Fitting a minibinder to spermine/spermidine acetyltransferase

A phenylalanine on one helix of spermine/spermidine acetyltransferase lay in the middle of the patch covered by a small helical binder. A script edited that binder step by step, each time starting from the best version so far, called here the working design. All structures and outcomes were computed predictions, with no experimental check.

The target sequence: MTIELRDVTMENYFDVLNLDVKEYQKQFIATNAISLAEAYVYTKNGDFVAPLAVYDNDVIIGFVMIAYDKKIGISSGNYLLFRFMIDKNFQNQGYFKPIMDKVLDYVRTAPAGLSNKLWLSYEPENEQARFCYLSYGFKETGEISENEVVAIYDLTIEK

The starting binder: MSRREFRAALYSVLEVLRSAARRNGNDVPDEDVEDLVDSLDEAALRNGGVTREDLKAFMADTAERFGLSNDQAEMIQDEDSIDVLLDQLNS

Here is the predicted structure of the unmutated complex.
Amino acid sequence: MTIELRDVTMENYFDVLNLDVKEYQKQFIATNAISLAEAYVYTKNGDFVAPLAVYDNDVIIGFVMIAYDKKIGISSGNYLLFRFMIDKNFQNQGYFKPIMDKVLDYVRTAPAGLSNKLWLSYEPENEQARFCYLSYGFKETGEISENEVVAIYDLTIEK
Amino acid sequence: MSRREFRAALYSVLEVLRSAARRNGNDVPDEDVEDLVDSLDEAALRNGGVTREDLKAFMADTAERFGLSNDQAEMIQDEDSIDVLLDQLNS
């Protein structure tokens, strides 16, 4: 298993669009088409957004999208894990942890500036997300953002 | 990690799952939480750490005692879930 985060390109964007989650997960996870459209709009607005295809060697297995919030707010000056999905055919195979480890590695290169925290949010009903992120080391702050529970990871702690 | 930190991590995990049980209408008594923590703590002491097999058995026992749904039970025994928790508990 060799996990790599790669840019979305003319050569792989259709493969990214063909990634799919399990049916019950679709209520919690935007399609990659929507996510790439958001990346385009945010970039045009001058925001940092990094849509990344996830590979195991040369096999595409998932998609992540990382943002940086420059504005005053709960996420101000912090990286945001905005999208995270593993294709349904690669779930339950131990990919979550090594992908998250690579997300932390990427953020620590400070592509949009230094930060001490990576934050995310999830719907309270998304029990899988809550269990996986808290077990990985995220901590809920008690804050709510757009009806979602906020959790943060302290980037100053080695994993 | 220290034995104290190890037990604290187990309590944190079980509190997340206790919350899920409450959404099913199940109030899990403190004694069941203590029994589960003690059982895995004892297994970890015998083995010099938490094994994947013991953690899977712990999650199966938790699903039963907490009255978790079939989907919730599958979630906590999923290889992705086990990998992240095994790493945390053996850190």
């Amino acid at each position: 298993m060799t996990i790599e985060l790669r840019d979305v390109t003319m050569e792989n964007y259709f493969d990214v669009l063909n990634l799919d989650v399990k049916e019950y997960q679709k209520q919690f996870i935007a399609t990659n088409a929507i996510s790439l459209a958001e990346a385009y709009v945010y970039t045009k607005n001058g925001d940092f957004v990094a849509p990344l295809a996830v590979y195991d060697n040369d096999v595409i297995i998932g998609f992540v999208m990382i943002a940086y919030d420059k504005k005053i707010g709960i996420s101000s000056g912090n990286y945001l894990l905005f999208r995270f999905m593993i294709d349904k055919n690669f779930q339950n195979q131990g990919y979550f942890k090594p992908i998250m480890d690579k997300v932390l590695d990427y953020v620590r290169t400070a592509p949009a500036g230094l930060s001490n925290k990576l934050w995310l949010s999830y719907e309270p009903e998304n029990e899988q997300a809550r269990f996986c992120y808290l077990s990985y080391g995220f901590k809920e702050t008690g804050e709510i953002s757009e009806n979602e529970v906020v959790a943060i990871y302290d980037l100053t702690i080695e994993k | 990690m220290s034995r104290r930190e190890f037990r604290a991590a187990l309590y944190s995990v079980l509190e997340v799952l206790r919350s899920a049980a409450r959404r099913n209408g199940n109030d899990v008594p403190d004694e069941d939480v203590e029994d589960l923590v003690d059982s895995l703590d004892e297994a970890a002491l015998r083995n010099g750490g938490v094994t994947r097999e013991d953690l899977k058995a712990f999650m199966a026992d938790t699903a039963e005692r907490f009255g978790l749904s079939n989907d919730q039970a599958e979630m906590i025994q999923d290889e992705d879930s086990i990998d992240v928790l095994l790493d945390q508990l053996n850190s």

The binder was 91 residues long, so any higher residue number belongs to the target. At the start, its Val13, Leu17, Met59, Met75, Ile76 and Ser81 surrounded that phenylalanine, Phe131. On one side, binder Arg23 and Gln72 met the target's Glu127. On the other, binder Asp80 hydrogen-bonded to the backbone of Asn92, Gly94, Tyr95 and Phe96, while Val84 nestled among Phe96, Lys97, Ser135 and Tyr136.

The first step changed Leu17 to Ile, Arg23 to Met and Asp78 to Glu. This binder was predicted to bind far less avidly than the starting design, which stayed in place. It could not be positioned reliably on the target, so its contacts were unknown. Methionine cannot form the salt bridge that Arg23 had made with Glu127, a plausible cost, but the edits beside Phe131 and Asn92 may also have mattered.

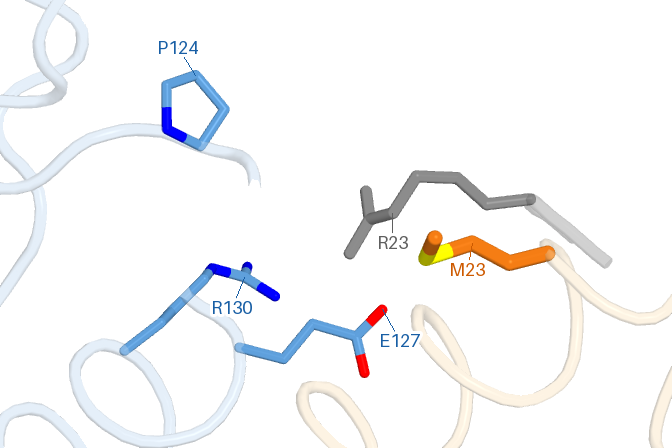
Arg23 to Met near target Pro124, Glu127 and Arg130, with the old side chain gray, the new one orange and the target's residues blue. Dashes in these pictures mark polar contacts in a single prediction; the description keeps to bonds found in a majority of the models.

The next step changed Gln72 to Met. Predicted binding after this edit was far stronger, and the variant became the working design. Glutamine, on the binder's fourth helix, had hydrogen-bonded to Glu127. Methionine gave up that bond and lay against both Glu127 and Gln128, while on the first helix Val13 reached Leu134 and Val16 reached Glu127. Even polar side chains have hydrocarbon stems, and covering them may have been worth more than a hydrogen bond that water could also supply.

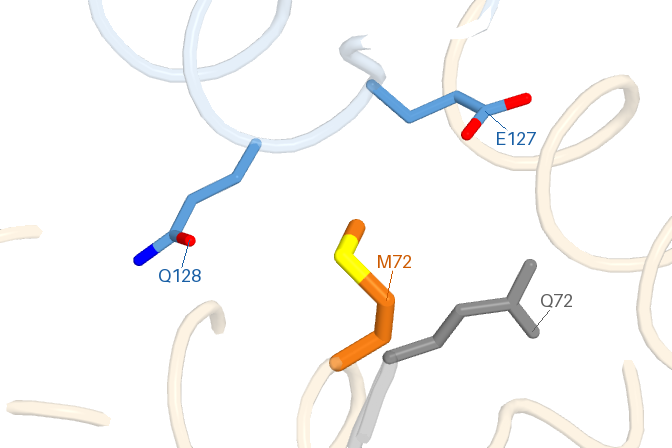
Gln72 to Met beside target Glu127 and Gln128.

Then came Gln88 to Arg, near the end of the fifth helix. The predicted effect was weaker binding, and the edit was dropped. Glutamine had hydrogen-bonded to the backbone of Leu134 and Ser135, whereas arginine kept only the contact with Gly137. Losing those bonds, along with the first helix's newly gained contacts, probably hurt in this version of the binder.

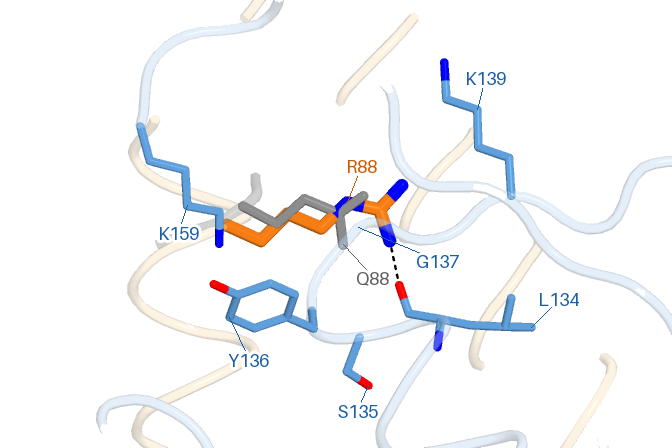
Gln88 to Arg with target Leu134, Ser135, Tyr136 and Gly137.

The fourth step combined Met75 to Phe, Glu79 to Pro and Ser81 to Ala. In this variant, interaction with the target was predicted to be favoured, and all three edits were carried forward. Phe75 kept methionine's contacts with Gln128 and Phe131 and extended to Cys132. Pro79 rested on Gln93, where glutamate had found no lasting partner, and Ala81 stayed against Phe131. An aromatic ring and a methyl group are natural neighbours for phenylalanine, and proline often suits the start of a helix, so any of the three could have helped.

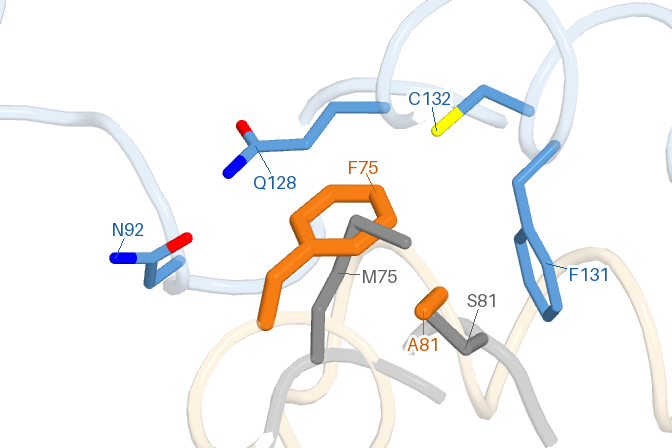
Met75 to Phe and Ser81 to Ala with target Asn92, Gln128, Phe131 and Cys132.

Leu85 to Phe and Asp87 to Lys followed. The variant was predicted to bind about as well as the working design and was not adopted. Phe85 touched Ser135 just as leucine had. Lys87 gave up a salt bridge with Lys159 and put a positive charge near Lys97. That this carried no apparent cost suggested a tolerant edge of the interface, unless the two edits offset each other.

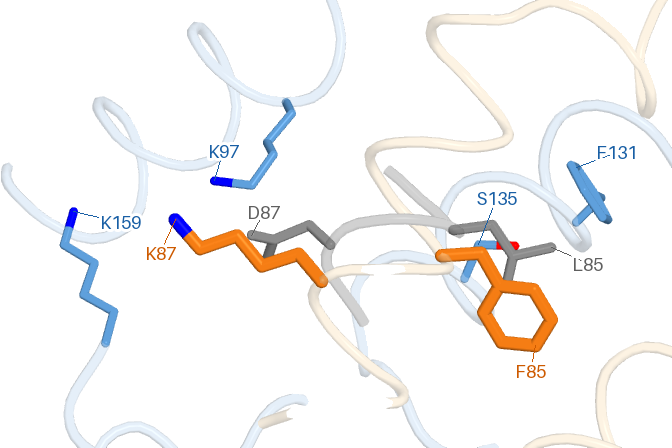
Asp87 to Lys and Leu85 to Phe with target Lys97, Phe131, Ser135 and Lys159.

The sixth step paired Arg23 to Val with Leu85 to Gln. These edits sharply decreased the binder's computed affinity and were discarded. Val23 still touched Glu127 but could not pair with its charge, and it fell short of Glu125. Gln85 gained a hydrogen bond to Ser135 and touched Phe131, while binder Phe75 lost contact with that ring. The new bond apparently could not repay the lost salt bridge and packing.

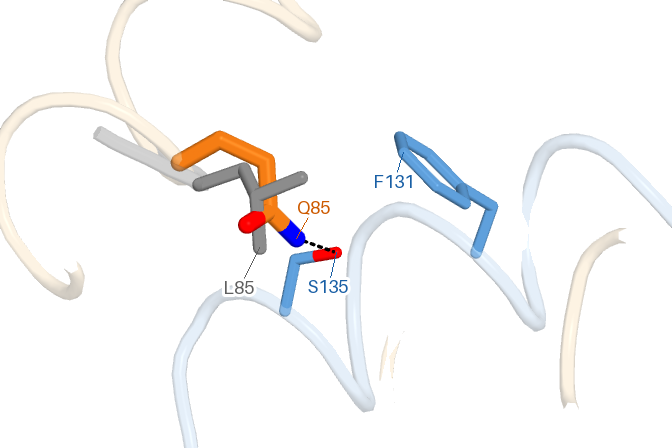
Leu85 to Gln beside target Phe131 and Ser135.

Next, Val16 went to Thr and Arg23 to Leu, both on the first helix. This binder was expected to bind less avidly than the working design and was set aside. Valine had spanned Glu127, Arg130 and Phe131, but threonine, similar in shape and more polar, met only Phe131. Leu23 merely grazed the target and offered no charge. Either edit could have loosened this helix's hold.

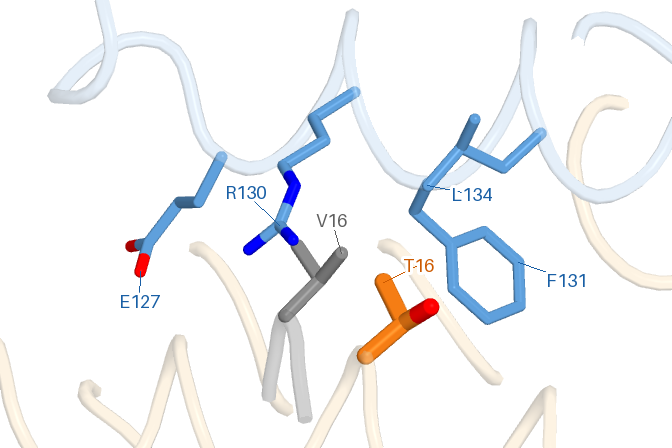
Val16 to Thr with target Glu127, Arg130, Phe131 and Leu134.

The eighth step changed Val16 to Asn, Arg23 to Tyr and Phe75 to Ser. Modelled binding afterwards was far weaker, and the working design stood. No dependable arrangement of the complex emerged, leaving only the old contacts to reason from. Two nonpolar neighbours of Phe131 had become polar and Glu127 had lost its charged partner, which together probably removed too much of the interface.

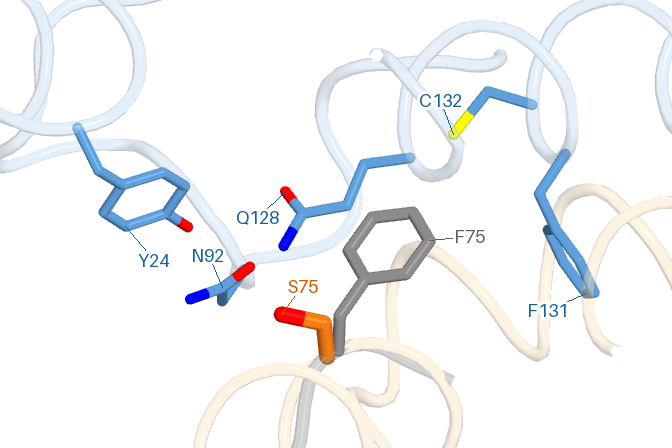
Phe75 to Ser, with the variant laid onto the earlier design's pose, near target Gln128, Phe131 and Cys132.

Arg23 to Leu then returned, alongside Phe75 to Leu and Pro79 to Arg. The expected effect was weaker binding, so none was kept. Leu23 again made only glancing contact, and Leu75 held Gln128 and Cys132 but missed Phe131. Arg79 formed hydrogen bonds with the target's loop at Asn92 and Gln93. Those gains seemed too small to offset the losses, which included binder Val13 and Met59 parting from Phe131.

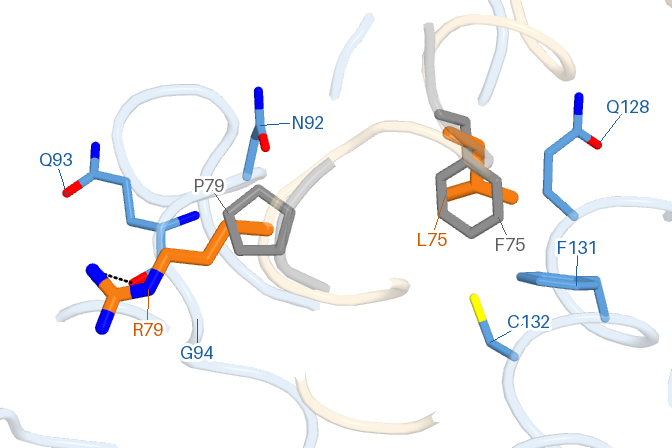
Phe75 to Leu and Pro79 to Arg with target Asn92, Gln93, Gly94, Gln128, Phe131 and Cys132.

The tenth step changed Ser19 to Tyr and Met72 to Tyr. This variant was predicted to bind the target worse and was left behind. Tyr19 only brushed Arg130, and Tyr72 had the same partners as methionine, so the local contacts explained little. Elsewhere Val13 lost Phe131, and Val16 lost Glu127 and Arg130, hinting that the bulkier rings had shifted the binder's first helix.

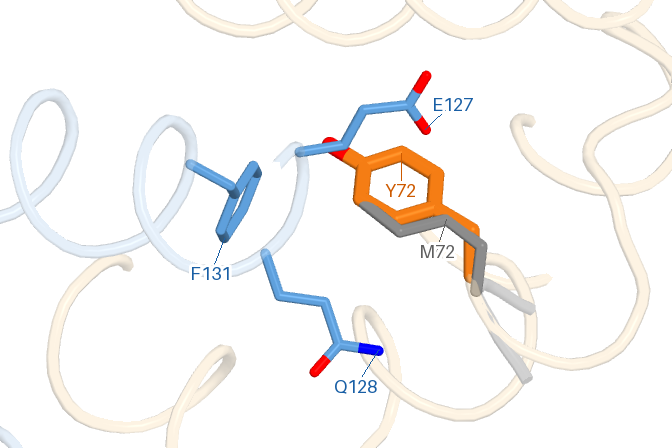
Met72 to Tyr beside target Glu127, Gln128 and Phe131.

Asp78 to Phe, in the loop before the binder's fifth helix, was tried alone. The edit left predicted affinity about the same and was not retained. Phenylalanine still leaned on Asn92 but could not keep aspartate's hydrogen bond to it. That bond therefore looked dispensable, in keeping with the fifth step, where it had also vanished without evident harm.

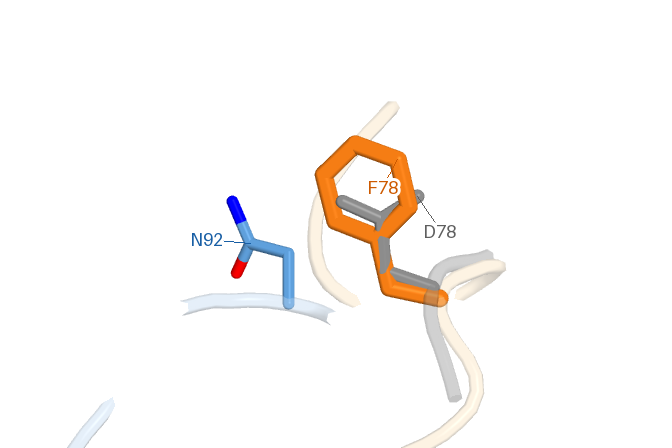
Asp78 to Phe beside target Asn92.

The twelfth step changed Val13 to Trp. This edit greatly decreased the binder's modelled affinity, and valine stayed. Valine had fitted against both Phe131 and Ser135, whereas tryptophan touched only Phe131. So small a change in contacts hardly accounted for the drop, but the large double ring may have kept the helices from seating closely.

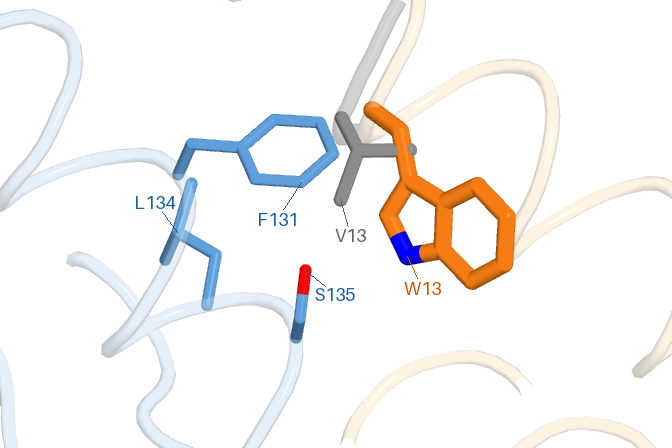
Val13 to Trp with target Phe131, Leu134 and Ser135.

The following step joined Ile76 to Val with Gln88 to Arg. This binder was predicted to bind more avidly than the working design, and replaced it. The shorter Val76 only skimmed Phe131. Arg88 kept the hydrogen bond to Leu134's backbone and the contact with Ser135, and added Gly137. Arginine had made no such bond when tried alone in the third step. The trimming at position 76, or the edits adopted in between, may have let it settle differently, so neither new edit could claim the gain alone.

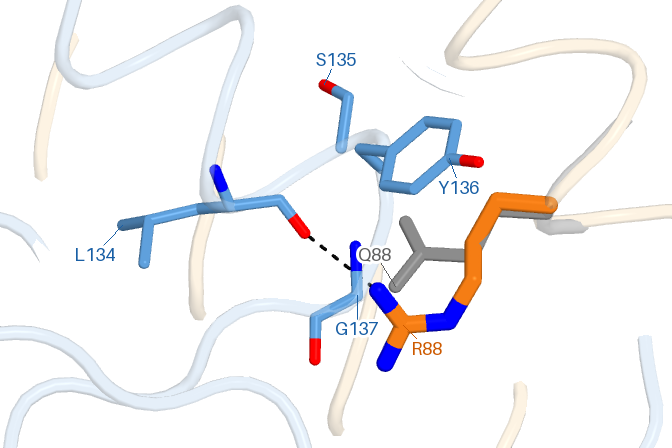
Gln88 to Arg beside target Leu134, Ser135, Tyr136 and Gly137.

The fourteenth step changed Arg23 to Lys and Phe75 to Asn. Computed binding after these edits was far weaker, and both were rejected. Lysine preserved the positive charge, yet it bonded to the backbone of Pro124 instead of pairing with Glu127. Asn75 retained Gln128 but lost Phe131 and Cys132. The missing salt bridge and the missing ring were both plausible causes.

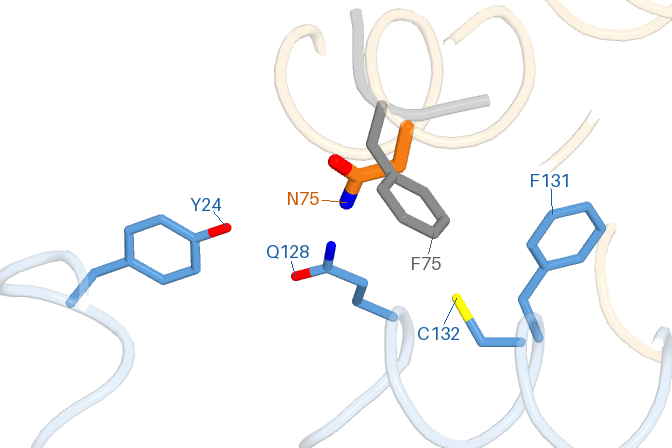
Phe75 to Asn with target Gln128, Phe131 and Cys132.

Ser19 to Gln, Phe75 to Val and Pro79 to Leu came next. Their predicted effect was much weaker binding, and the working design was unchanged. Gln19 gained a hydrogen bond to Arg130, and the backbone of Leu79 gained one to Asn92. Val75, however, reached neither Phe131 nor Cys132, and binder Met72 slipped off Gln128. Added hydrogen bonds again seemed a poor trade for central packing.

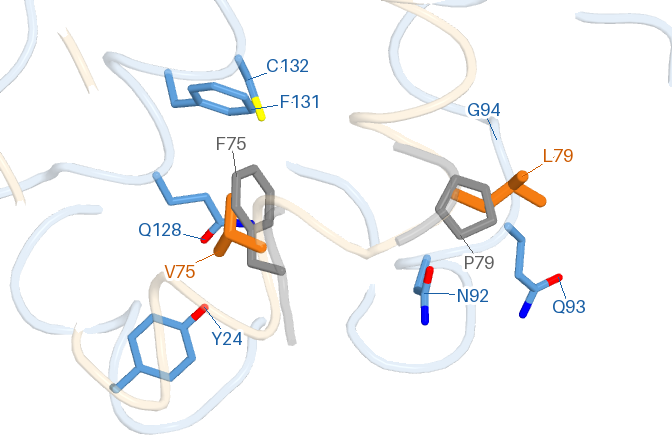
Pro79 to Leu and Phe75 to Val with target Asn92, Gln93, Gly94, Gln128, Phe131 and Cys132.

The sixteenth step changed Val16 to Phe, Val76 to Leu and Val84 to Ile. In this variant, interaction was predicted to be strongly disfavoured, and the valines were kept. Phe16 exchanged Glu127 for Leu134, Leu76 pressed against Phe131, and Ile84 exchanged Lys97 for Cys132. Binder Arg23 also ended up near the like charge of Arg130. All three side chains had grown, so crowding was a reasonable explanation, though no single edit could be blamed.

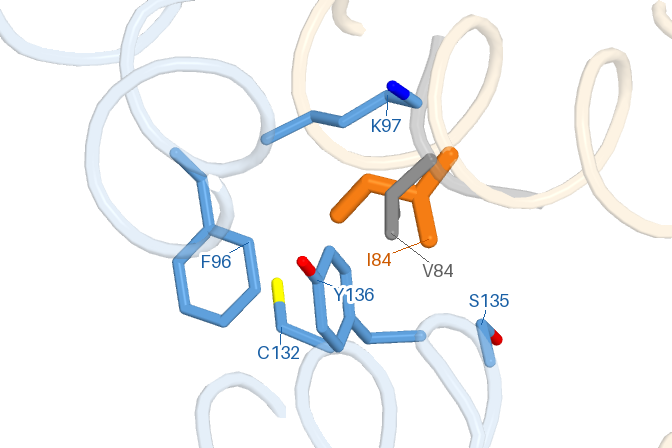
Val84 to Ile among target Phe96, Lys97, Cys132, Ser135 and Tyr136.

The best design overall came from the thirteenth step. It carried Gln72 to Met, Met75 to Phe, Ile76 to Val, Glu79 to Pro, Ser81 to Ala and Gln88 to Arg. Its interface was modelled with confidence, and it was predicted to bind far better than the start.

Its sequence: MSRREFRAALYSVLEVLRSAARRNGNDVPDEDVEDLVDSLDEAALRNGGVTREDLKAFMADTAERFGLSNDMAEFVQDPDAIDVLLDRLNS

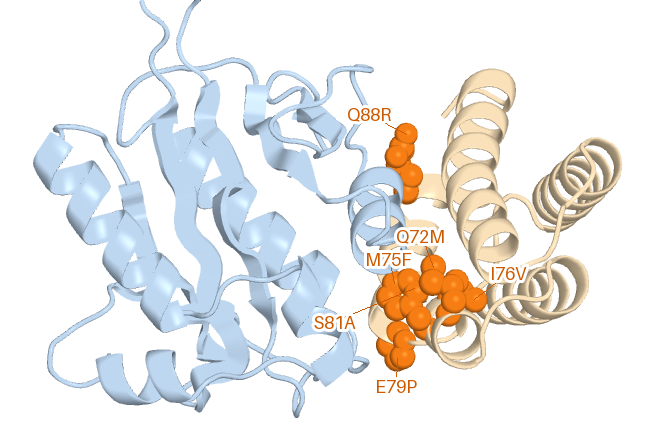
The whole final complex, with the target pale blue, the binder pale orange and the side chains that differ from the start as orange spheres.

Above all, the predictions favoured a snug nonpolar cradle for the target's Phe131, built from binder Val13, Val16, Leu17, Met59, Phe75 and Ala81. Beside it they favoured a flexible, nonpolar methionine at position 72, lying across Glu127 and Gln128, the only edit to bring a gain by itself. They also appeared to favour an aromatic ring at 75 and an arginine at 23 to pair with Glu127. Every variant that replaced Phe75, Arg23 or Val16 fared worse, though always with other edits present.

Across the site, the best design kept Asp80, never edited, bonded to the target's backbone, and a compact Val84 against Phe96 and Tyr136. Binder positions 78 and 87 looked tolerant, while the value of Arg88 depended on its setting. The predictions argued against bulky rings at 13 and 16, smaller or polar replacements for Phe75, and giving up the Arg23 salt bridge or the packing around Phe131 for extra hydrogen bonds at the rim.